Interviewer: Which surface of the target does this antibody cover?

Designer: It covers a face of strands, with neighboring helices and loops, on the SEA domain of human transmembrane protease serine 11A. Hydrophobic patches there sit among charged side chains.

Interviewer: The target sequence is: KKEYYHGSFKILDPQINNNFGQSNTYQLKDLRETTENLVDEIFIDSAWKKNYIKNQVVRLTPEEDGVKVDVIMVFQFPSTEQRAVREKKIQSILNQKIRNLRALPINASSVQVNAMSS

The starting antibody Fv is: VH: QVQLVQSGAEVKKPGASVKVSCKASGYTSSIRIIHWVRQAPGQGLEWVGWIDMDLDVAFYAQKFRGRVTMTRDTSISTAYMELSRLRSDDTAVYYCARENFDLFTSILAYWGRGTLVTVSS VL: QAVLTQPPSVSGAPGQRVTISCTGSSSNIGAGNFVHWYQQLPGTAPKLLIYGRNYRPSGVPDRFSGSKSGTSASLAITGLQAEDEADYYCQSYDLTSDVFVFGGGTQLTVL

Co-folded model of the target and the binder:
């Protein structure tokens, strides 16, 4: 059964906020793809590799110190039992992997994960 | 210009459920994220949650988890919000709102006119 | 119970300048998040007024402006006009609770 989780975190880049209110399609498209690839790598290199299906970055919000990312992560589990435990574990995996991530400077304290209803 | 047309006012008793609709009309491009925001009489705005219209999945403010369900019907470009186990303090105008599709932001650029839900004994 | 604190009311005479404050915390405004402003005329839905660093949607006159410092933000209205009489709300994002947060609203009266 598919389970959907919303993840959010902030990528630190103060210069990107200078484009708020103007189309910055190529830079944001590039960031979306890079972020999706990194989130893929995080879960493919984890204990839940077999349960991970994909992610989609659904929103990029420029803020004063960077860009807030909203991502929907898709997993497959035998049942929806213990969804709260899975939510916390997904949060833990993200927090652990993001601290050591060098490709994008992410504010580790900004990482949030919540199960979504379908 | 896109308009968000909401269903009419409702009167409910405590313990009942209500389902409010929000239809996008005048649509010129895909609408992905629909937010729901409520406003009790004489009070401020309170965010309820959002739905991803493409994936049919929703994210709710913690206060409403377990009581709110957001759904959609893409064939008629309509989002729905259902709130169960109503209490008198759920009396409010319920707005749907969408983000500006040209900006990937949390800005609520377009709002419906609101649906008054009254919960009284 | 509003997460962002605004004065309940502000008044001014036509032609004057008024400001409306919006005070948050280290988890929202103080976390490097923008403050957005909405105008709500009586009996209508809110309308976006100021967003991001200090941008105005088309049709919003330049006598409306926003500023932000520390954990607080301010909306300034110069050359006050009768049609500015409305409720004004600030909005930001709270990192800790992962939700949109609004101010309690400020009723502007034009004398």
């Amino acid at each position: 059964k598919k389970e959907y989780y919303h993840g959010s975190f902030k990528i630190l880049d103060p210069q990107i906020n200078n484009n708020f209110g103007q189309s910055n399609t190529y830079q944001l498209k590039d960031l979306r793809e890079t972020t999706e690839n990194l989130v893929d790598e995080i879960f493919i290199d984890s204990a839940w590799k077999k349960n991970y299906i994909k992610n989609q970055v659904v929103r990029l919000t420029p803020e004063e110190d960077g860009v807030k990312v909203d991502v929907i992560m898709v997993f497959q589990f035998p049942s929806t039992e213990q969804r709260a435990v899975r939510e916390k574990k997904i949060q833990s995996i993200l927090n652990q992997k993001i601290r050591n991530l060098r490709a994008l400077p992410i504010n580790a304290s900004s990482v949030q994960v919540n199960a979504m209803s379908s | 210009q896109v308009q968000l047309v909401q269903s009419g006012a409702e009167v409910k008793k405590p313990g009942a459920s209500v389902k409010v609709s929000c239809k996008a009309s005048g649509y010129t491009s895909s609408i992905r994220i629909i937010h729901w925001v409520r406003q009790a009489p004489g009070q401020g705005l309170e965010w309820v949650g959002w739905i991803d219209m493409d994936l049919d999945v929703a994210f709710y403010a913690q206060k409403f988890r377990g009581r709110v369900t957001m759904t959609r019907d893409t064939s008629i470009s309509t989002a729905y919000m259902e709130l169960s186990r109503l209490r008198s303090d759920d009396t409010a105008v319920y707005y749907c709102a969408r983000e500006n599709f040209d900006l990937f932001t949390s800005i609520l650029a377009y709002w419906g006119r609101g649906t008054l839900v009254t919960v009284s004994s | 119970q509003a997460v962002l604190t605004q004065p309940p009311s502000v008044s001014g005479a036509p032609g004057q300048r008024v400001t409306i404050s919006c005070t948050g915390s280290s988890s929202n405004i103080g976390a490097g998040n923008f403050v957005h402003w909405y105008q709500q005329l009586p009996g209508t839905a809110p309308k976006l007024l100021i967003y991001g660093r200090n941008y105005r949607p088309s049709g919003v006159p330049d006598r409306f402006s926003g500023s932000k410092s520390g954990t607080s933000a301010s909306l300034a209205i110069t050359g006050l006009q009768a049609e500015d009489e409305a409720d004004y709300y600030c909005q930001s994002y709270d990192l800790t609770s992962d939700v949109f947060v609004f101010g309690g609203g400020t009723q502007l009266t034009v004398l």

Designer: Numbering is sequential along each chain. All structures and outcomes here are computed, and none has been confirmed by experiment.

Interviewer: What do heavy-chain W50→R and F59→G do in CDR-H2? W50 rests against target H6, I72 and M116, and F59 against target N114.

Designer: Predicted affinity falls sharply, and no reliable pose emerges. Losing two aromatic rings probably strips away important packing, though their effects cannot be separated here.

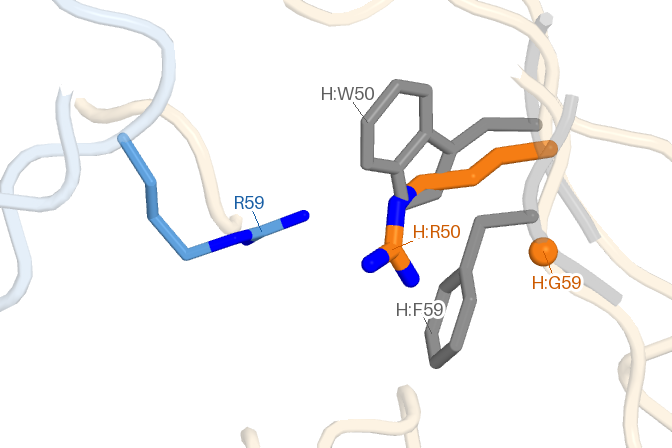
Heavy-chain W50→R and F59→G are shown with target R59, with old side chains gray, new ones orange and target residues blue. The close-ups each come from a single predicted structure, whose polar contacts are dashed; the text goes by what most predictions agree on, which may be fewer bonds.

Interviewer: And heavy-chain A58→Q with light-chain R53→G? A58 shares a backbone hydrogen bond with target S117, while R53 grazes target N17, N18, F20 and E64.

Designer: The pair is predicted to destabilize the complex greatly, leaving its arrangement uncertain. Glutamine may crowd the backbone pairing, or glycine may loosen CDR-L2.

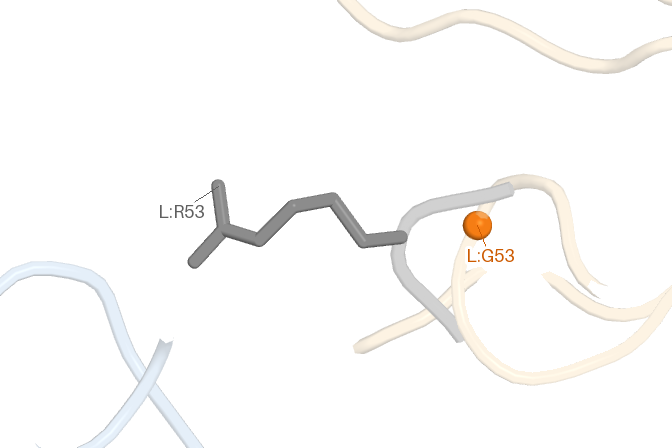
Light-chain R53→G is shown with no target residue close enough to draw.

Interviewer: What about light-chain Y55→N and D98→S? Y55 packs against target F20 and bonds to its backbone. D98 hydrogen-bonds to target H6 and S8, touches Q112 and sits near D70.

Designer: This variant is predicted to bind far better and becomes the best design so far. Light-chain S98 keeps the bond to target S8, while N55 only brushes the F20 region. Relief of repulsion from target D70 is a plausible reason, though neither substitution is tested alone.

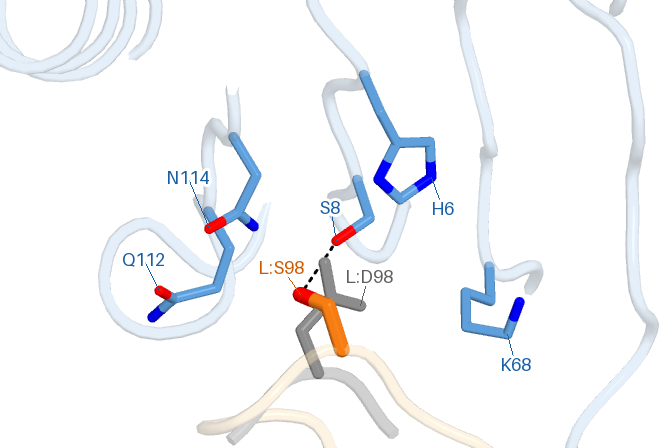
Light-chain D98→S is shown with target H6, S8 and Q112.

Interviewer: Light-chain N33, in CDR-L1, hydrogen-bonds to target K10 and touches E63. What does N33→H do?

Designer: Predicted affinity holds steady, so asparagine stays. Histidine bonds to target E63 instead of K10, perhaps an even trade.

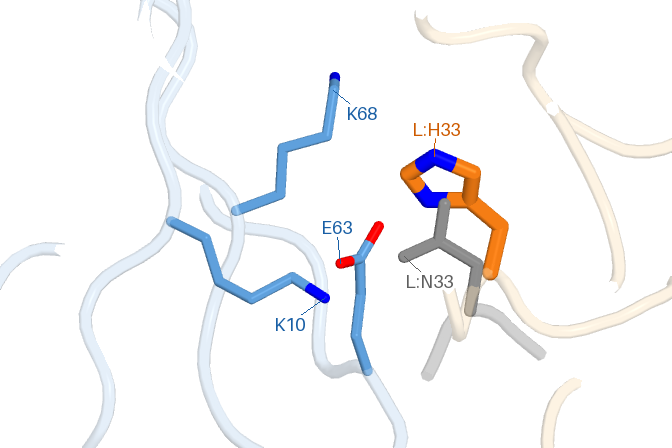
Light-chain N33→H is shown with target K10, E63 and K68.

Interviewer: How does heavy-chain V57→A fare? This CDR-H2 valine contacts target Y4, M116, S117 and S118.

Designer: Predicted affinity rises, and the substitution is carried forward. Alanine still meets target Y4 and M116, so a smaller side chain may fit more comfortably beside the domain's end.

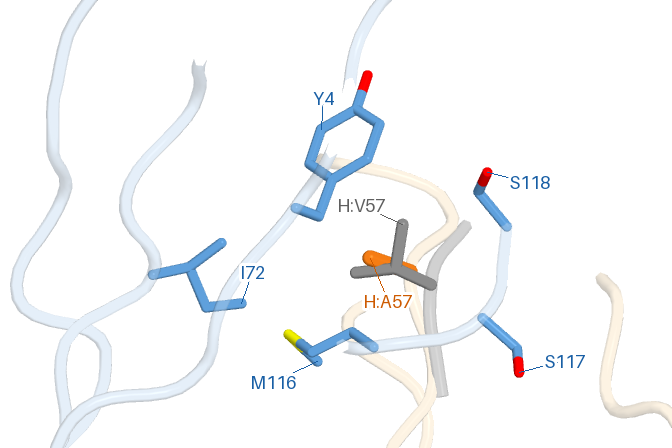
Heavy-chain V57→A is shown with target Y4, M116, S117 and S118.

Interviewer: And heavy-chain D52→H with L103→P? D52 leans on target I72, while L103, in CDR-H3, skims target F20 and S23.

Designer: They are expected to reduce affinity and are dropped. Histidine adds contact with target V58 and proline makes only glancing contacts, but heavy-chain R32 loses its bond to target Q56, and heavy-chain L55 its packing there. Those losses may outweigh the gain.

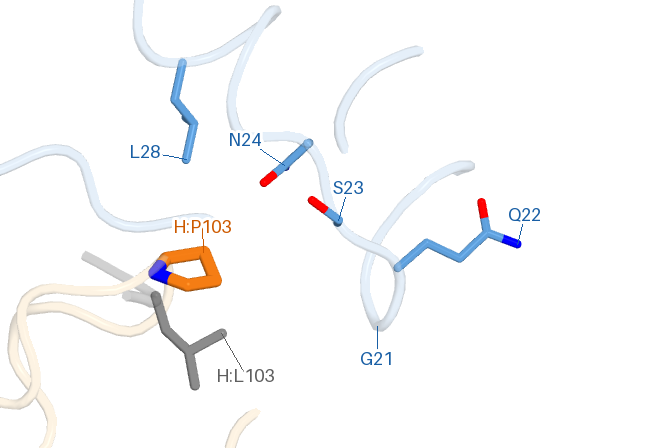
Heavy-chain L103→P is shown with target S23, N24 and L28.

Interviewer: In CDR-H3, heavy-chain E99 forms a salt bridge with target R59, and T105 touches target F20. What happens with E99→I and T105→Y?

Designer: The variant is predicted to bind far worse. Isoleucine still touches target R59, and the tyrosine residue bonds to R59 through its backbone and meets target P62. Covering that arginine without its acidic partner is probably costly, although tyrosine's bulk could contribute.

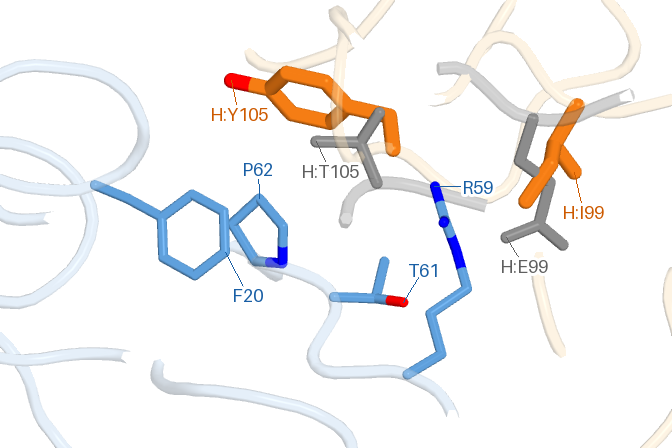
Heavy-chain E99→I and T105→Y are shown with target F20, R59 and P62.

Interviewer: What about heavy-chain W50→M alone, replacing the ring against target H6, I72 and M116?

Designer: It is predicted to be very harmful, with no dependable pose. This isolates the tryptophan, whose broad, rigid ring probably fills space that flexible methionine cannot.

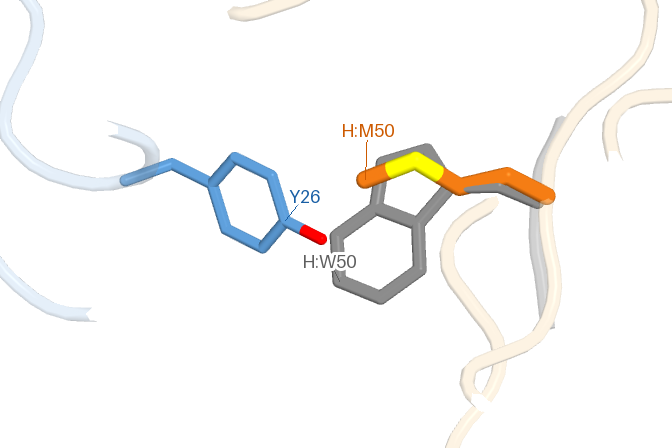
Heavy-chain W50→M is shown with target Y26.

Interviewer: And heavy-chain F101→N with light-chain Y93→S? The F101 backbone bonds to target S23, and Y93 lies against target K68.

Designer: The pair is predicted to be harmless, but is not kept. Asparagine has no lasting contact, and serine only grazes target E63 and K68. New packing by heavy-chain L103 against target R32, V58 and R59 may compensate.

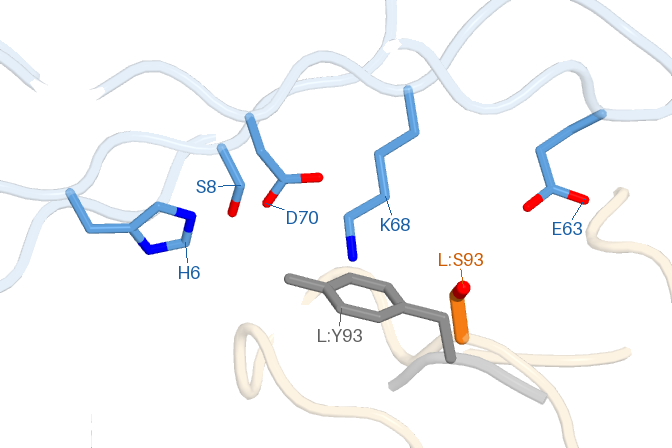
Light-chain Y93→S is shown with target E63, K68 and D70.

Interviewer: Heavy-chain T105 touches target F20, and S106 hydrogen-bonds to target T61. What do T105→G and S106→G do?

Designer: Predicted affinity hardly moves, so neither is adopted. The bond to target T61 goes, but heavy-chain G105 pairs with the backbone of target L60. A more flexible loop may find substitute contacts.

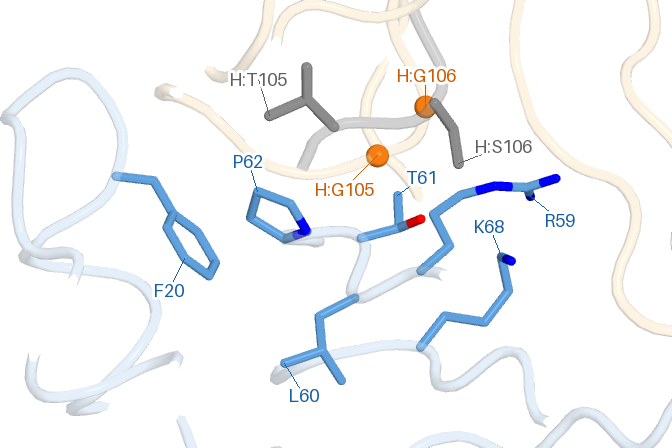
Heavy-chain T105→G and S106→G are shown with target F20, L60 and T61.

Interviewer: What about light-chain A31→S, where the alanine backbone bonds to target K10?

Designer: It is predicted to bind about equally well, and alanine stays. The pose shifts, pairing the serine backbone with target E64. Some CDR-H2 contacts go while the heavy chain gains others at target Q56 and V58, possibly balancing out.

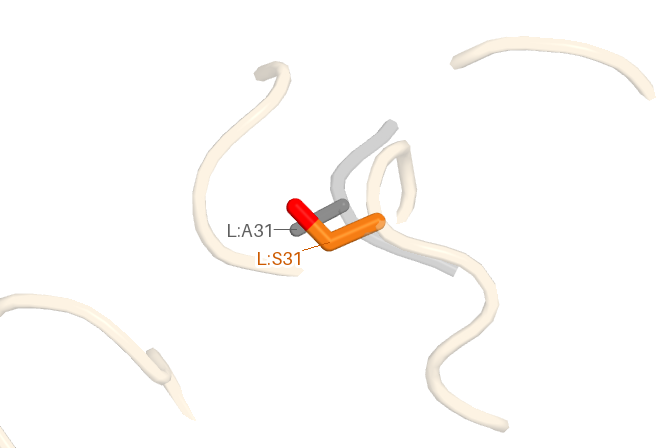
Light-chain A31→S is shown with no target residue within drawing range.

Interviewer: And light-chain N33→G with R53→N? N33 engages target K10 and E63, and R53 now forms a salt bridge with target E64.

Designer: Predicted affinity falls. In a shifted pose, glycine just reaches target P62, the new asparagine has no stable partner, and heavy-chain W50 leaves target H6 and M116. Removing both polar attachments may let the antibody slide.

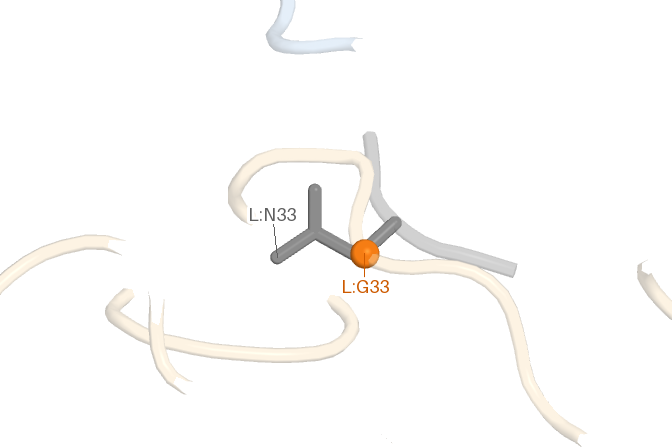
Light-chain N33→G is shown with no target residue nearby.

Interviewer: How about light-chain N33→E and F34→H? Beside N33's contacts with target K10 and E63, F34 covers target P62, E63 and E64.

Designer: No real change in affinity is expected, and neither is retained. Glutamate forms a salt bridge with target K68, perhaps offset by repulsion from E63. Histidine touches target F20 and E63 and bonds to the P62 backbone.

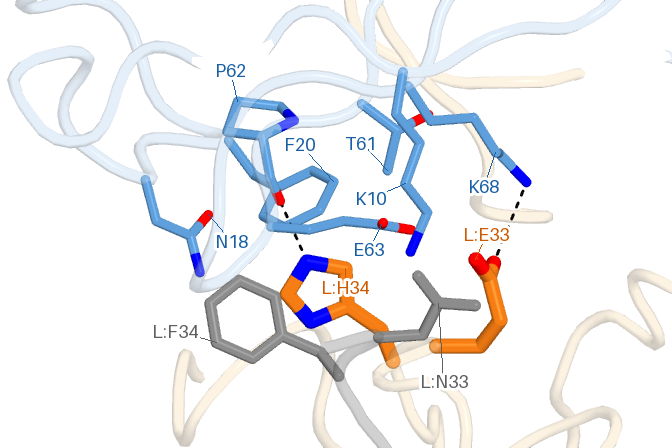
Light-chain N33→E and F34→H are shown with target F20, P62, E63 and K68.

Interviewer: What of heavy-chain D102→W with light-chain N33→R? The D102 backbone bonds to target S23, and N33 to target K10.

Designer: Together they are predicted to destabilize the complex severely. Without a trustworthy pose, the cause is unclear. Tryptophan could crowd CDR-H3, or arginine could repel target K10 and K68.

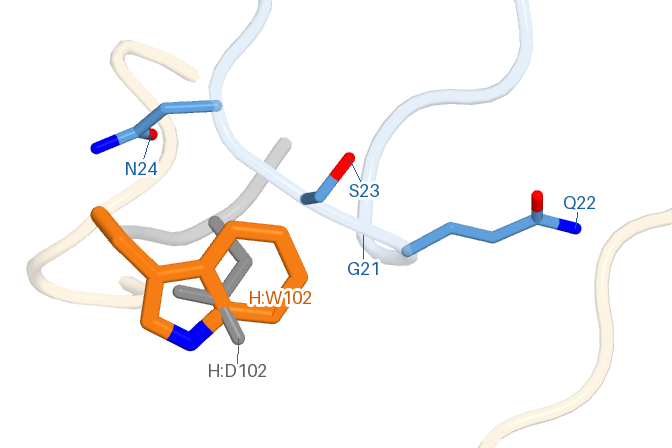
Heavy-chain D102→W is shown with target G21, Q22, S23 and N24.

Interviewer: And heavy-chain F104→N with light-chain L95→A? F104 currently skims target R59 through P62, and L95 skims target K68, S110 and Q112.

Designer: Predicted binding is similar, so the best design so far stands. Asparagine bonds to the backbone of target V58 and L60, and the alanine backbone to target K68. These gains may offset the contacts that light-chain N33 loses.

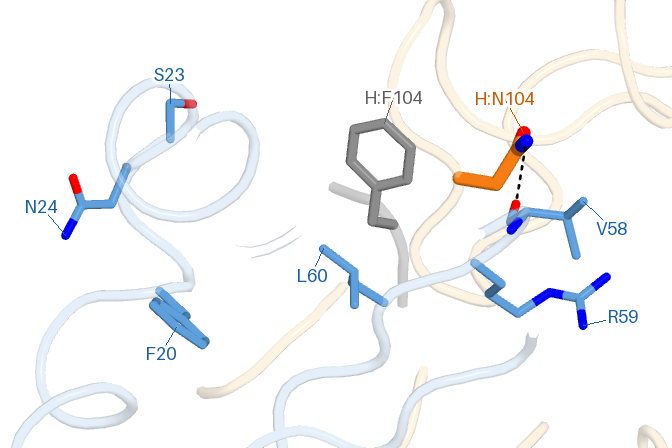
Heavy-chain F104→N is shown with target V58, R59 and L60.

Interviewer: What does heavy-chain F104→L do alone, given those same faint contacts?

Designer: It is predicted to be harmless, with no gain to carry forward. Leucine settles against target L28 on a helix, suggesting that a ring is optional here.

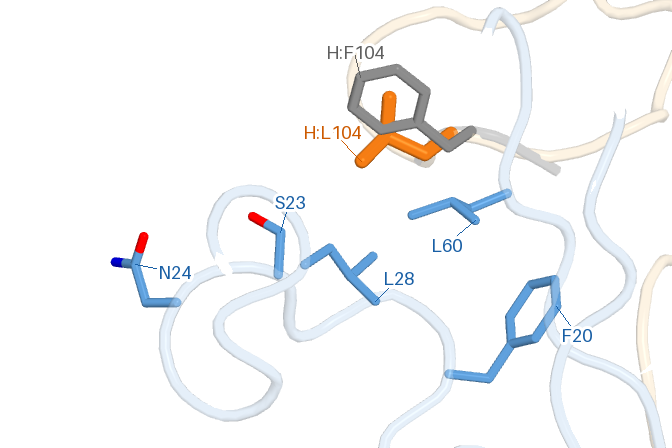
Heavy-chain F104→L is shown with target F20, L28 and L60.

Interviewer: What about heavy-chain D56→G with light-chain N55→Y? D56 grazes target S117 and S118, and N55 has no consistent contact.

Designer: The pair is expected to enhance affinity and joins the best design so far. The restored tyrosine packs against target F20, while glycine remains a marginal contact. Heavy-chain I33 also gains target V58 and R59. Aromatic packing or a more relaxed CDR-H2 turn could be responsible.

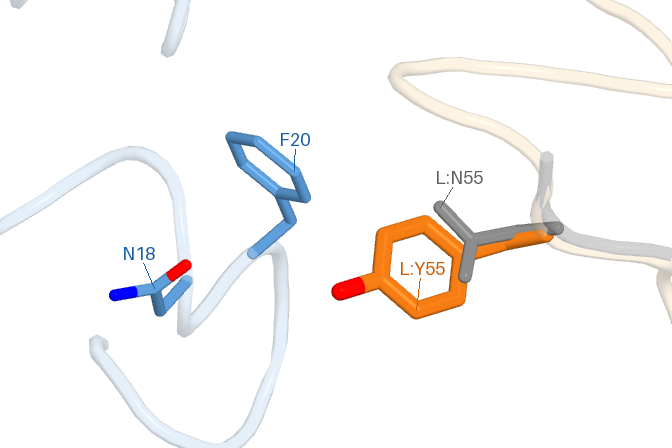
Light-chain N55→Y is shown with target N18 and F20.

Interviewer: And heavy-chain F104→Y with light-chain N33→A? F104 now rests on target L28 and R32, while N33 still engages target K10 and E63.

Designer: Predicted affinity is essentially level, and neither is kept. Tyrosine touches target P62 and bonds to its backbone, while alanine scarcely reaches target E63. New heavy-chain bonds to target Q56 and V57 may make up the difference.

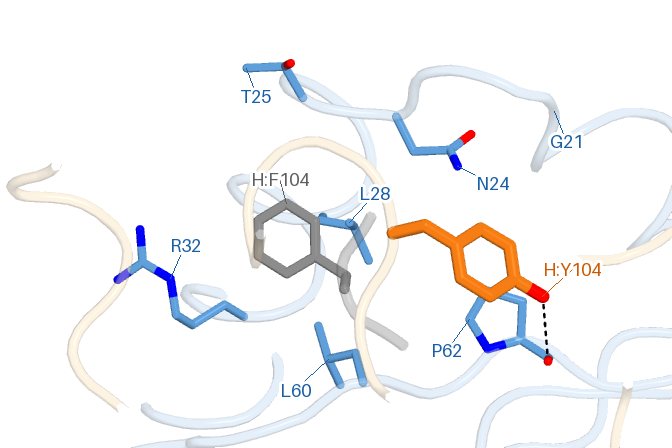
Heavy-chain F104→Y is shown with target L28, R32 and P62.

Interviewer: How does heavy-chain F59→D fare, replacing the ring against target N114?

Designer: Predicted affinity falls steeply. Aspartate touches target M116 and bonds to S117, but heavy-chain W50 loses target H6. A small, charged group probably cannot replace the ring's packing, consistent with the earlier variant carrying glycine here.

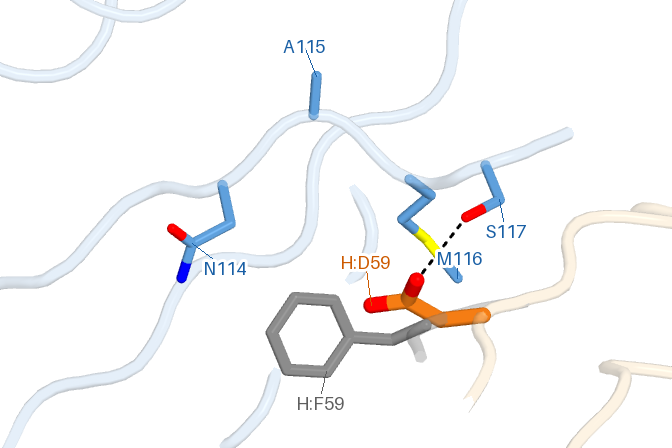
Heavy-chain F59→D is shown with target N114, M116 and S117.

Interviewer: Which design is best overall?

Designer: The one carrying heavy-chain D56→G and V57→A and light-chain D98→S, with light-chain Y55 back in place. It is predicted to bind far better than the start, with a confidently modelled interface.

Its sequence is: VH: QVQLVQSGAEVKKPGASVKVSCKASGYTSSIRIIHWVRQAPGQGLEWVGWIDMDLGAAFYAQKFRGRVTMTRDTSISTAYMELSRLRSDDTAVYYCARENFDLFTSILAYWGRGTLVTVSS VL: QAVLTQPPSVSGAPGQRVTISCTGSSSNIGAGNFVHWYQQLPGTAPKLLIYGRNYRPSGVPDRFSGSKSGTSASLAITGLQAEDEADYYCQSYDLTSSVFVFGGGTQLTVL

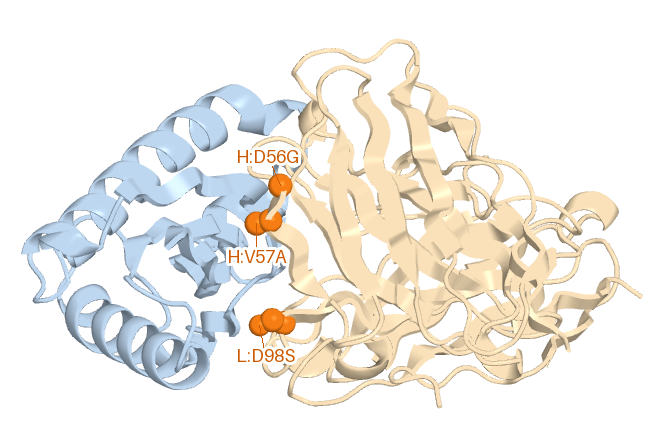
The final complex is shown with the target pale blue, the binder pale orange and side chains that differ from the start as orange spheres.

Interviewer: What does this target want from a binder?

Designer: The predictions most clearly favor large aromatics at heavy-chain 50 and 59, covering target H6, I72, M116 and N114, with small alanine at heavy-chain 57. Evidence from paired substitutions is less direct, but favors an acid at heavy-chain 99 opposite target R59, neutral serine at light-chain 98 near target D70, tyrosine at light-chain 55 against target F20, and glycine at heavy-chain 56.

Heavy-chain 104 and light-chain 33 accept several side chains, although pairs placing glycine or arginine at the latter are predicted to bind worse. Above all, the predictions argue against replacing the CDR-H2 aromatics or leaving target R59 without its charge partner, even when new contacts appear in exchange.